Questions and Answers on a Minibinder for a Bacterial Methyltransferase

The target is methylated-DNA--protein-cysteine methyltransferase from bacteria; the sequence shown may be one domain of it.

Target sequence: MRFADKVRRVVSRIPKGKTMTYKEVAARAGNPKAARAVGAIMRANRDPKTVPCHRVVRSDGALGGYSRGGKAVKKRLLTKEGALR

Starting binder, 91 residues: SEIERLLDRVIKKGMSAEEIIDAVLQFNINNGNLNKEFADKISKAAKAKIEDPEKIQKRLIKRMKKAKDDGDLLNRLLALQFSDEEFDALQ

Predicted starting complex, target first:
Amino acid sequence: MRFADKVRRVVSRIPKGKTMTYKEVAARAGNPKAARAVGAIMRANRDPKTVPCHRVVRSDGALGGYSRGGKAVKKRLLTKEGALR
Amino acid sequence: SEIERLLDRVIKKGMSAEEIIDAVLQFNINNGNLNKEFADKISKAAKAKIEDPEKIQKRLIKRMKKAKDDGDLLNRLLALQFSDEEFDALQ
């Protein structure tokens, strides 16, 4: 199974109201050093309903990017889901 | 493996550093790790930083030989060519 498939599988399991870091996703996908690759894969995601990439955030507390409307949209989605206060 | 086949082509064709960068990026597009638009940004920025093409070529080949999977290969390329600040600026 390709790394991007493993990444999408990990992200698809993040529940509403929860988040995971890029580093955490990389580790669970089997390559703990590949957080930059996870970021690239999330940027390439075309199926946000199945793969909720807005739930993947930076380990320093920053949200990171979001290809479907930027950080403002990402913040609004996470707040609505209860993942941010 | 697909990485071994890619590496064999790189060596057999005597690819330059710029050609290797593009080959690794295209490999990751094909595997779903990159979209074309972001790959083009990475390619342009990575090529602009090459000061010693022969040295970068040898470093790229060395990193390809160590890569464990497609994501590790992509991450090794990005780590070689960009600092954390530089990569964040591309996004």

Every structure and every gain or loss in binding described here was predicted by computer, and none has been confirmed by measurement.

Q: The first variant carries D69N, L78Q and S83R together, made on the starting design. What do these swaps do to the interaction with the target?

A: They are predicted to loosen it greatly, so the starting design remains the best design so far. In that design, D69, in a loop, hydrogen-bonds to the target's N31. L78, in helix 5, packs against the target's R36 and also bonds to it through its backbone, while S83 sits in a loop near the same arginine. With all three swaps, the model finds no dependable placement for the binder. Trading leucine's greasy side chain for polar glutamine may contribute, but the three swaps can't be separated.

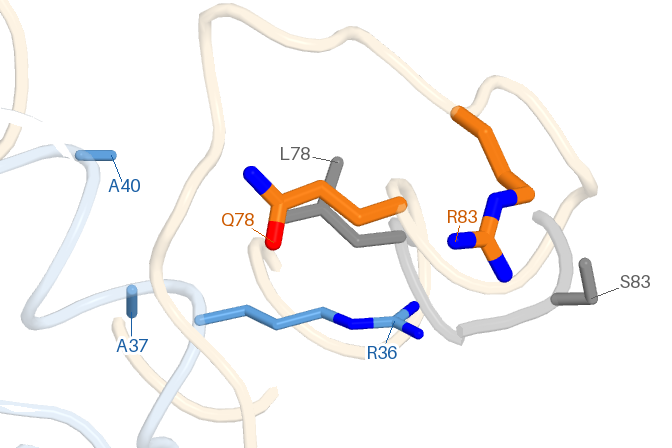
L78Q and S83R near the target's R36, A37 and A40, with the old side chains in gray, the new ones in orange and the target's residues in blue. Only one of the repeated predictions is pictured each time, with dashes for its possible hydrogen bonds; the description keeps to bonds found in a majority of the models.

Q: True or false: with K62E, the binder no longer binds the target as well as the best design so far.

A: True, by prediction, and the loss is large; the swap is dropped. K62 lies in helix 4 and has no steady contact with the target, yet the variant has no reliable predicted pose. The swap reverses a charge, but the contacts don't explain why that should matter so much here.

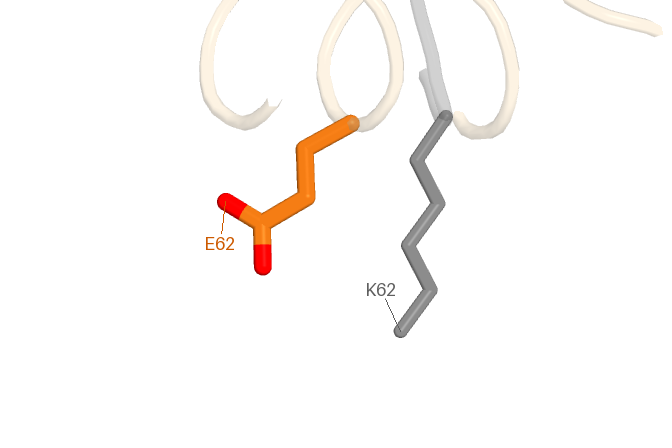
K62E, with the variant laid onto the earlier design's pose and no target residue close enough to be drawn.

Q: Sort the trio N33M, G71T and L78H into one of three bins: stronger binder, weaker binder or no change.

A: Weaker binder, by a wide predicted margin, so none of the three is kept. The binder's N33 is a loop residue that packs on the target's I41 and pairs with it backbone to backbone. G71, in helix 5, lies close to the target's F3, N31, A34 and A37, and L78 is the leucine that rests on R36. The variant's docking can't be modelled with confidence. All three new side chains are larger or more polar than the ones they replace, which may suit a close-fitting surface poorly, though the blame can't be divided.

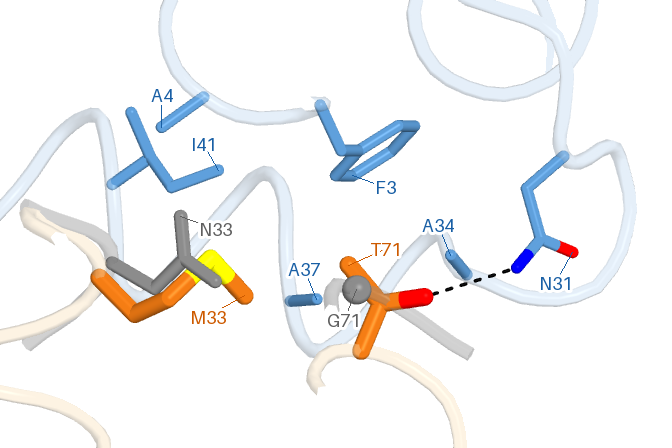
N33M and G71T, with the target's F3, A4, N31, A34, A37 and I41.

Q: Would L34I, A79L and Q81M, made together, be a step backward for this binder?

A: No, a step forward: binding is predicted to improve, and all three swaps are carried into the new best design so far. I34, in a loop, now packs on the target's A40, where L34 made only slight contact with A40 and A44. In helix 5, L79 lies against the target's R36, which A79 hardly reached. M81 touches the target no more steadily than Q81 did. Nearby, the binder's N75 also gains packing on A37. The added hydrophobic contact is a plausible reason, but the gain belongs to the group.

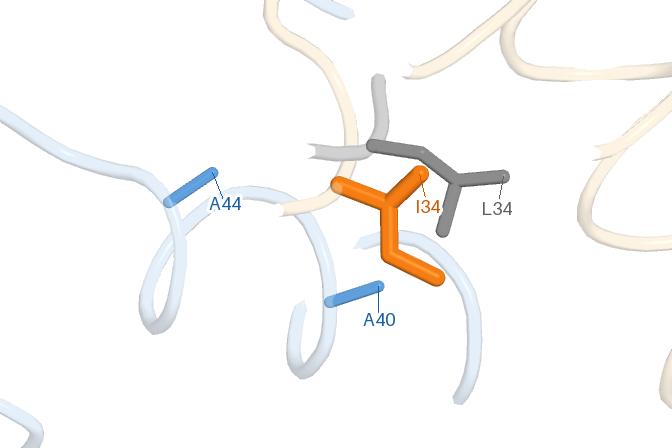
L34I, with the target's A40 and A44.

Q: Gain, loss or no change from N33R?

A: Loss, and a large one by prediction, so asparagine stays. N33 holds its loop to the target's I41 through a backbone-to-backbone hydrogen bond. With arginine there, no trustworthy pose emerges. Arginine is much bulkier than asparagine, and that may be what the spot can't accommodate.

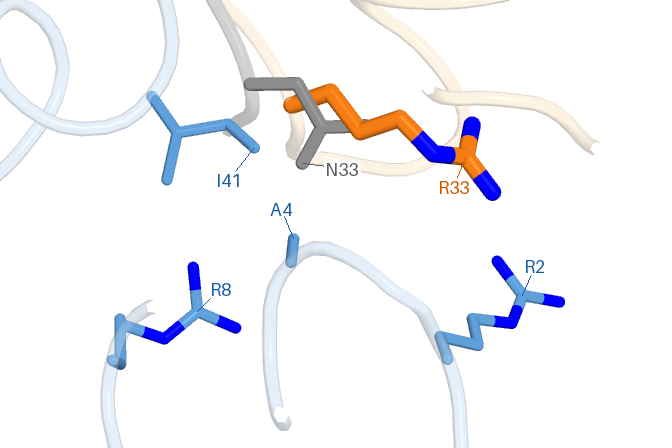
N33R, with the target's R2, A4, R8 and I41.

Q: What do E2S, F38L and D84E, made together, do to the interaction with the target?

A: They loosen it, according to the prediction, and the best design so far is unchanged. E2, in helix 1, loses its slight contact with the target's R2 on becoming serine. F38, in helix 3, packs on A40 and R43, whereas L38 keeps only A40. In helix 6, the salt bridge from D84 to R36 gives way to one from E84 to R58. New contacts from N33 to A4 and from F87 to R43 don't make up the difference. The shorter reach of leucine may cost something, but no single swap can be held responsible.

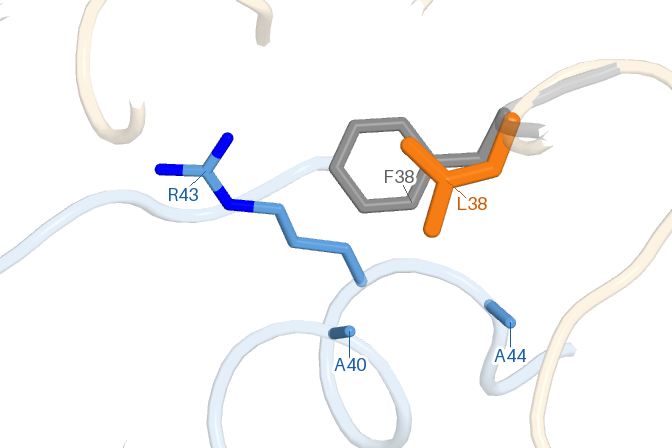
F38L, with the old binder laid onto the new pose and the target's A40, R43 and A44.

Q: True or false: with N75T, the binder no longer binds the target as well as the best design so far.

A: True; it is predicted to bind less well, and the swap is not kept. N75, in helix 5, uses its side chain to hydrogen-bond to the backbone of the target's K33 while packing on A34 and A37. T75 bonds instead to the backbone of R36 and A37, and the K33 bond is gone. The binder's G32 also loses its backbone bond to R8. Threonine lacks asparagine's amide group, which may be why it serves this stretch less well.

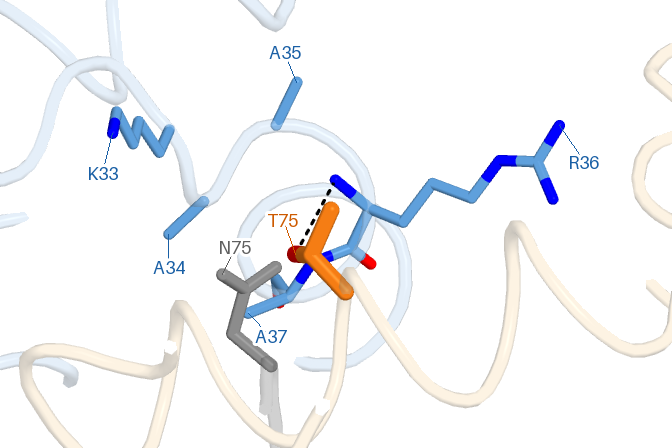
N75T, with the target's K33, A34, A35, R36 and A37.

Q: Sort F82L into one of three bins: stronger binder, weaker binder or no change.

A: Weaker binder, with a large predicted drop, so phenylalanine is retained. F82 sits in a loop and hydrogen-bonds to the target's R36 through its backbone. L82 makes the same bond, so the listed contacts don't explain the result. The aromatic ring may matter in some way they don't show.

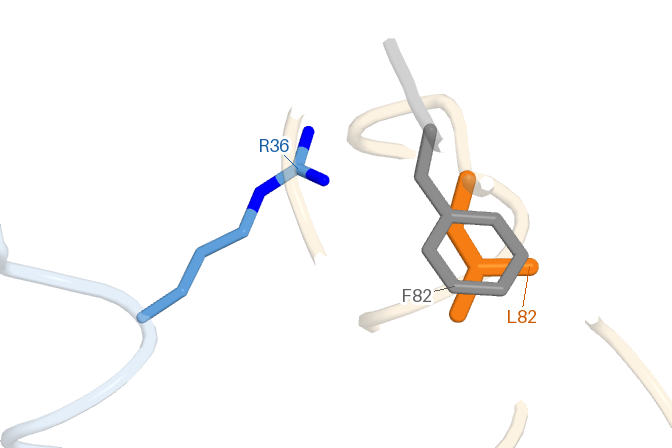
F82L, with the target's R36.

Q: Would F38V be a step backward for this binder?

A: No, it is more like standing still: predicted binding is about the same, and F38 stays in the best design so far. F38 packs on the target's A40 and R43, while V38 packs on R43 and A44. Valine is smaller but still hydrophobic, which may be enough to hold this patch.

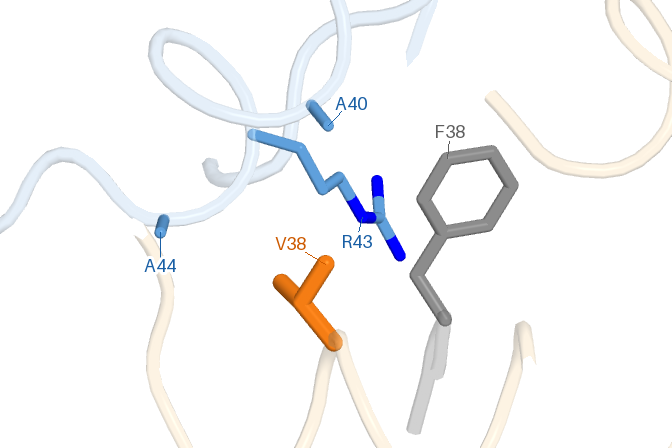
F38V, with the target's A40, R43 and A44.

Q: Gain, loss or no change from F82L, D84A and F87L together?

A: Loss, by prediction, and the trio is set aside. L82 keeps the backbone bond to the target's R36, but A84 has no salt bridge to offer that arginine. L87 still packs on R36 and adds a backbone bond to R43. E85 and D88 pick up new contacts with R58, R43 and G65, while L78 loses its backbone bond to R36. Removing the negative charge beside R36 may hurt, though the swaps were made together.

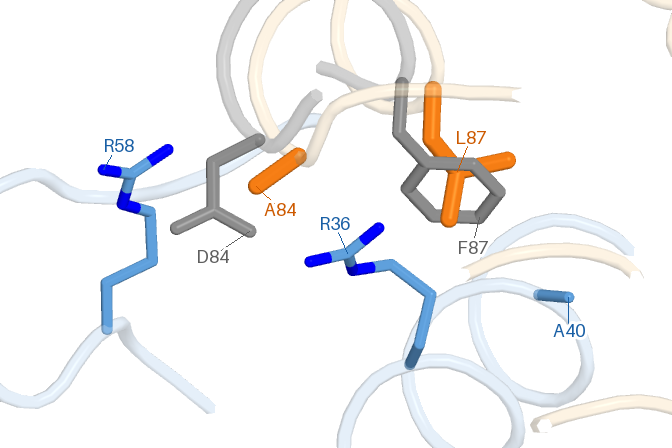
F87L and D84A, with the old binder laid onto the new pose and the target's R36, A40 and R58.

Q: What do F38W, D72Y and N75V, made together, do to the interaction with the target?

A: They loosen it severely in the prediction, and nothing is carried forward. Before the swaps, F38 packs on A40 and R43, D72 in helix 5 hydrogen-bonds to the target's N31, and N75 bonds to the backbone of K33. Afterward, the model can't place the binder with any certainty. Valine can't make a side-chain hydrogen bond as N75 does, a possible part of the cause, but the three swaps are not isolated.

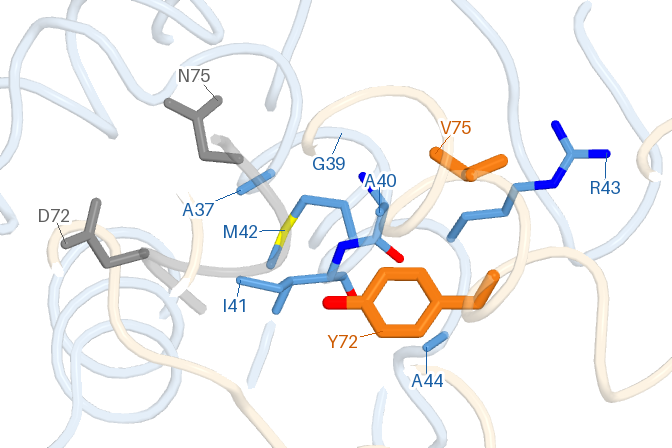
N75V and D72Y, with the variant laid onto the earlier design's pose and the target's A37, G39, A40, I41, M42, R43 and A44.

Q: True or false: with N33W, the binder no longer binds the target as well as the best design so far.

A: True, and the predicted loss is large, so N33 stays. The backbone pairing with the target's I41 is no longer seen in any dependable pose. Tryptophan is far larger than asparagine, and its bulk may be too much for this loop.

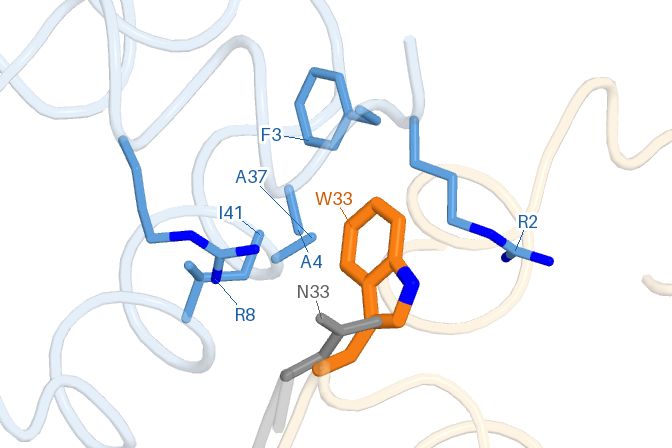
N33W, with the target's R2, F3, A4, R8, A37 and I41.

Q: Sort G71S into one of three bins: stronger binder, weaker binder or no change.

A: Stronger binder, and by a wide predicted margin; S71 joins the best design so far. G71 lies in helix 5, only grazing the target's F3 and A37. S71 packs on F3, and E85 in helix 6 now forms a salt bridge with R58. Serine is small, so it may add contact here without crowding.

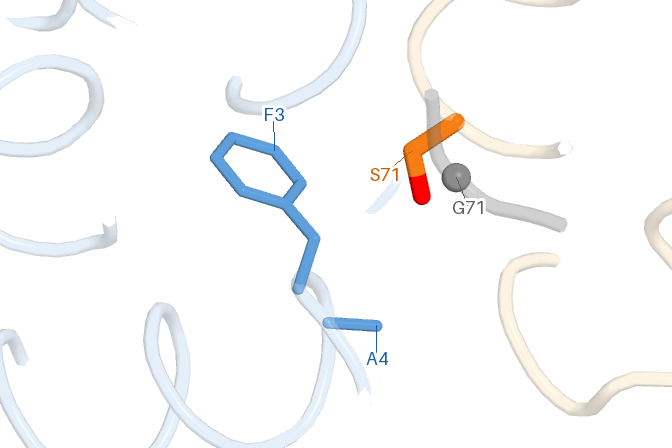
G71S, with the target's F3 and A4.

Q: Would N35F, N75H and E85M, made together, be a step backward for this binder?

A: Yes, predicted binding worsens greatly, and the three are rejected. In the best design so far, N35's side chain bonds to the backbone of the target's A44, and N75's to the backbone of K33, R36 and A37. E85 forms salt bridges with R58 and K71. The variant yields no convincing pose. Methionine can't replace glutamate's charge opposite two basic residues, which may matter, but the loss is shared among three swaps.

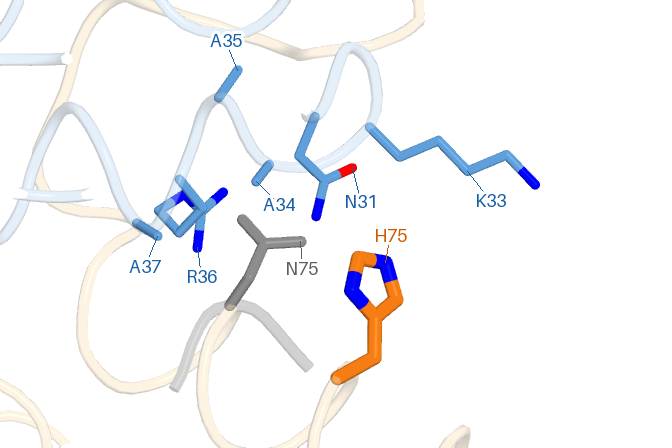
N75H, with the variant laid onto the earlier design's pose and the target's N31, K33, A34, A35, R36 and A37.

Q: Gain, loss or no change from N75D, L79I and D84E together?

A: Loss, predicted to be large, so the best design so far stands. D75 keeps its bonds to the backbone of R36 and A37 but gives up the one to K33. I79 still packs on R36. E84 only skims R36 and R58, where D84 had a salt bridge with R36 and packed on R58. Glutamate's extra length may spoil that charge pairing, though the trio can't be untangled.

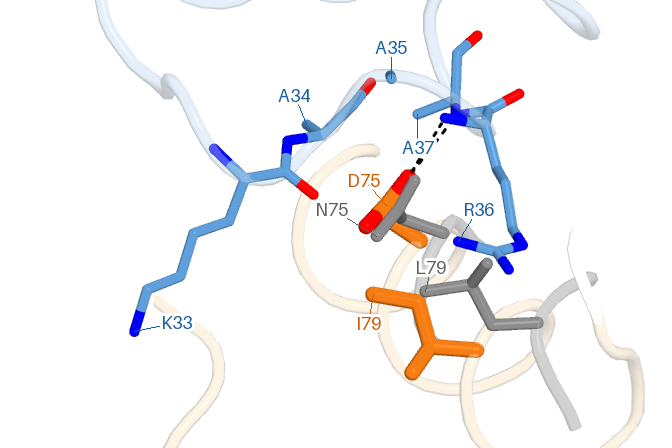
N75D and L79I, with the target's K33, A34, A35, R36 and A37.

Q: What does D84P do to the interaction with the target?

A: It loosens the interaction badly, by prediction, and is not kept. The salt bridge from D84 to R36 vanishes, leaving P84 with only faint contact with R36 and R58. The loop holding G32, N33 and I34 also loses contacts with R8, A4 and A44, while E37 gains a salt bridge with R43. Proline carries no charge to answer R36, a likely part of the loss.

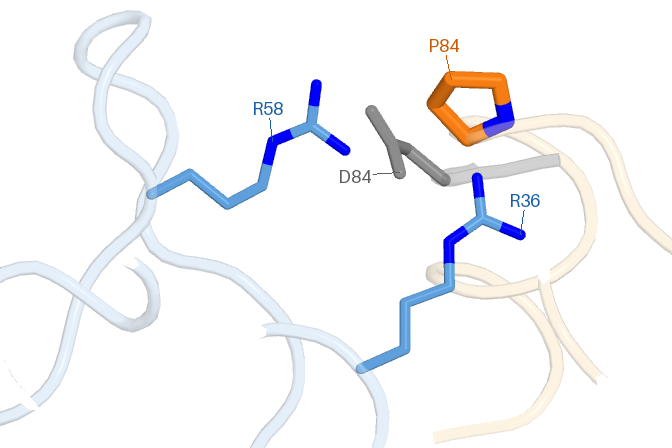
D84P, with the target's R36 and R58.

Q: True or false: with S83D, the binder no longer binds the target as well as the best design so far.

A: True; the predicted drop is large, and S83 remains. This loop residue lies at the edge of the target's R36 both before and after the swap. The G32 to I34 loop loses the same contacts with R8, A4 and A44 as in D84P. An added negative charge near an arginine might be expected to help, so the contacts leave this result unexplained.

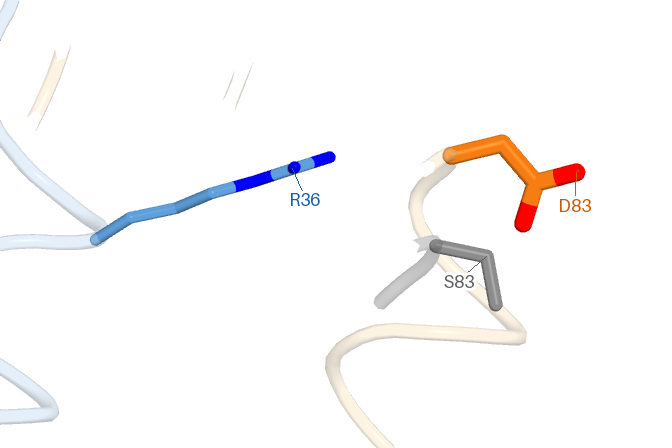
S83D, with the target's R36.

Q: Which design is the best overall, and what does this target want from a binder?

A: The best is the starting design with L34I, A79L, Q81M and G71S, predicted to bind far better than the start.

Final binder sequence: SEIERLLDRVIKKGMSAEEIIDAVLQFNINNGNINKEFADKISKAAKAKIEDPEKIQKRLIKRMKKAKDDSDLLNRLLLLMFSDEEFDALQ

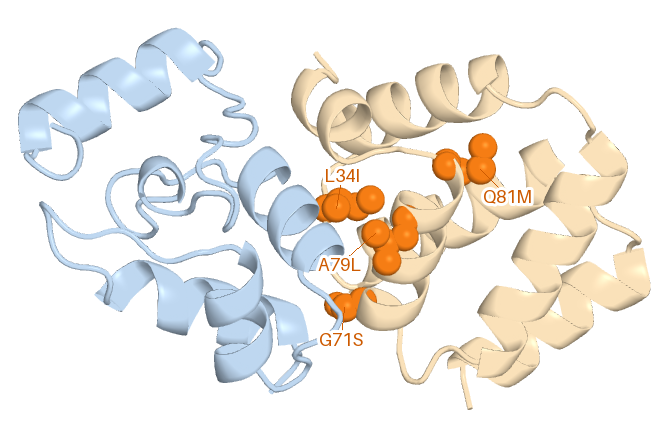
The whole final complex, with the target in pale blue, the binder in pale orange and the side chains that differ from the start as orange spheres.

The predictions favor a binder that meets the target's basic residues with acids. D84 pairs with R36, E85 with R58 and K71, D88 with R58, and D70 with R2. At 84, proline fails alone, and glutamate and alanine appear only in losing groups, so aspartate is the safest choice.

Against the target's helix from A34 to A37, they favor asparagine at 75, whose side chain bonds to the backbone there. Threonine loses alone; valine, histidine and aspartate lose in company. Leucines at 78 and 79 cover R36, and polar swaps at 78 appear only in losing groups.

Around A40, R43 and A44, the predictions favor hydrophobic side chains: isoleucine at 34, and phenylalanine or valine at 38. Beside F3, serine at 71 does well, while the larger threonine is seen only in a losing group.

What to avoid is bulk at N33, where arginine and tryptophan each fail alone and methionine fails in company. F82 and S83 are also best left as they are, and so is K62, though it lies away from the interface; for these three the contacts don't show why.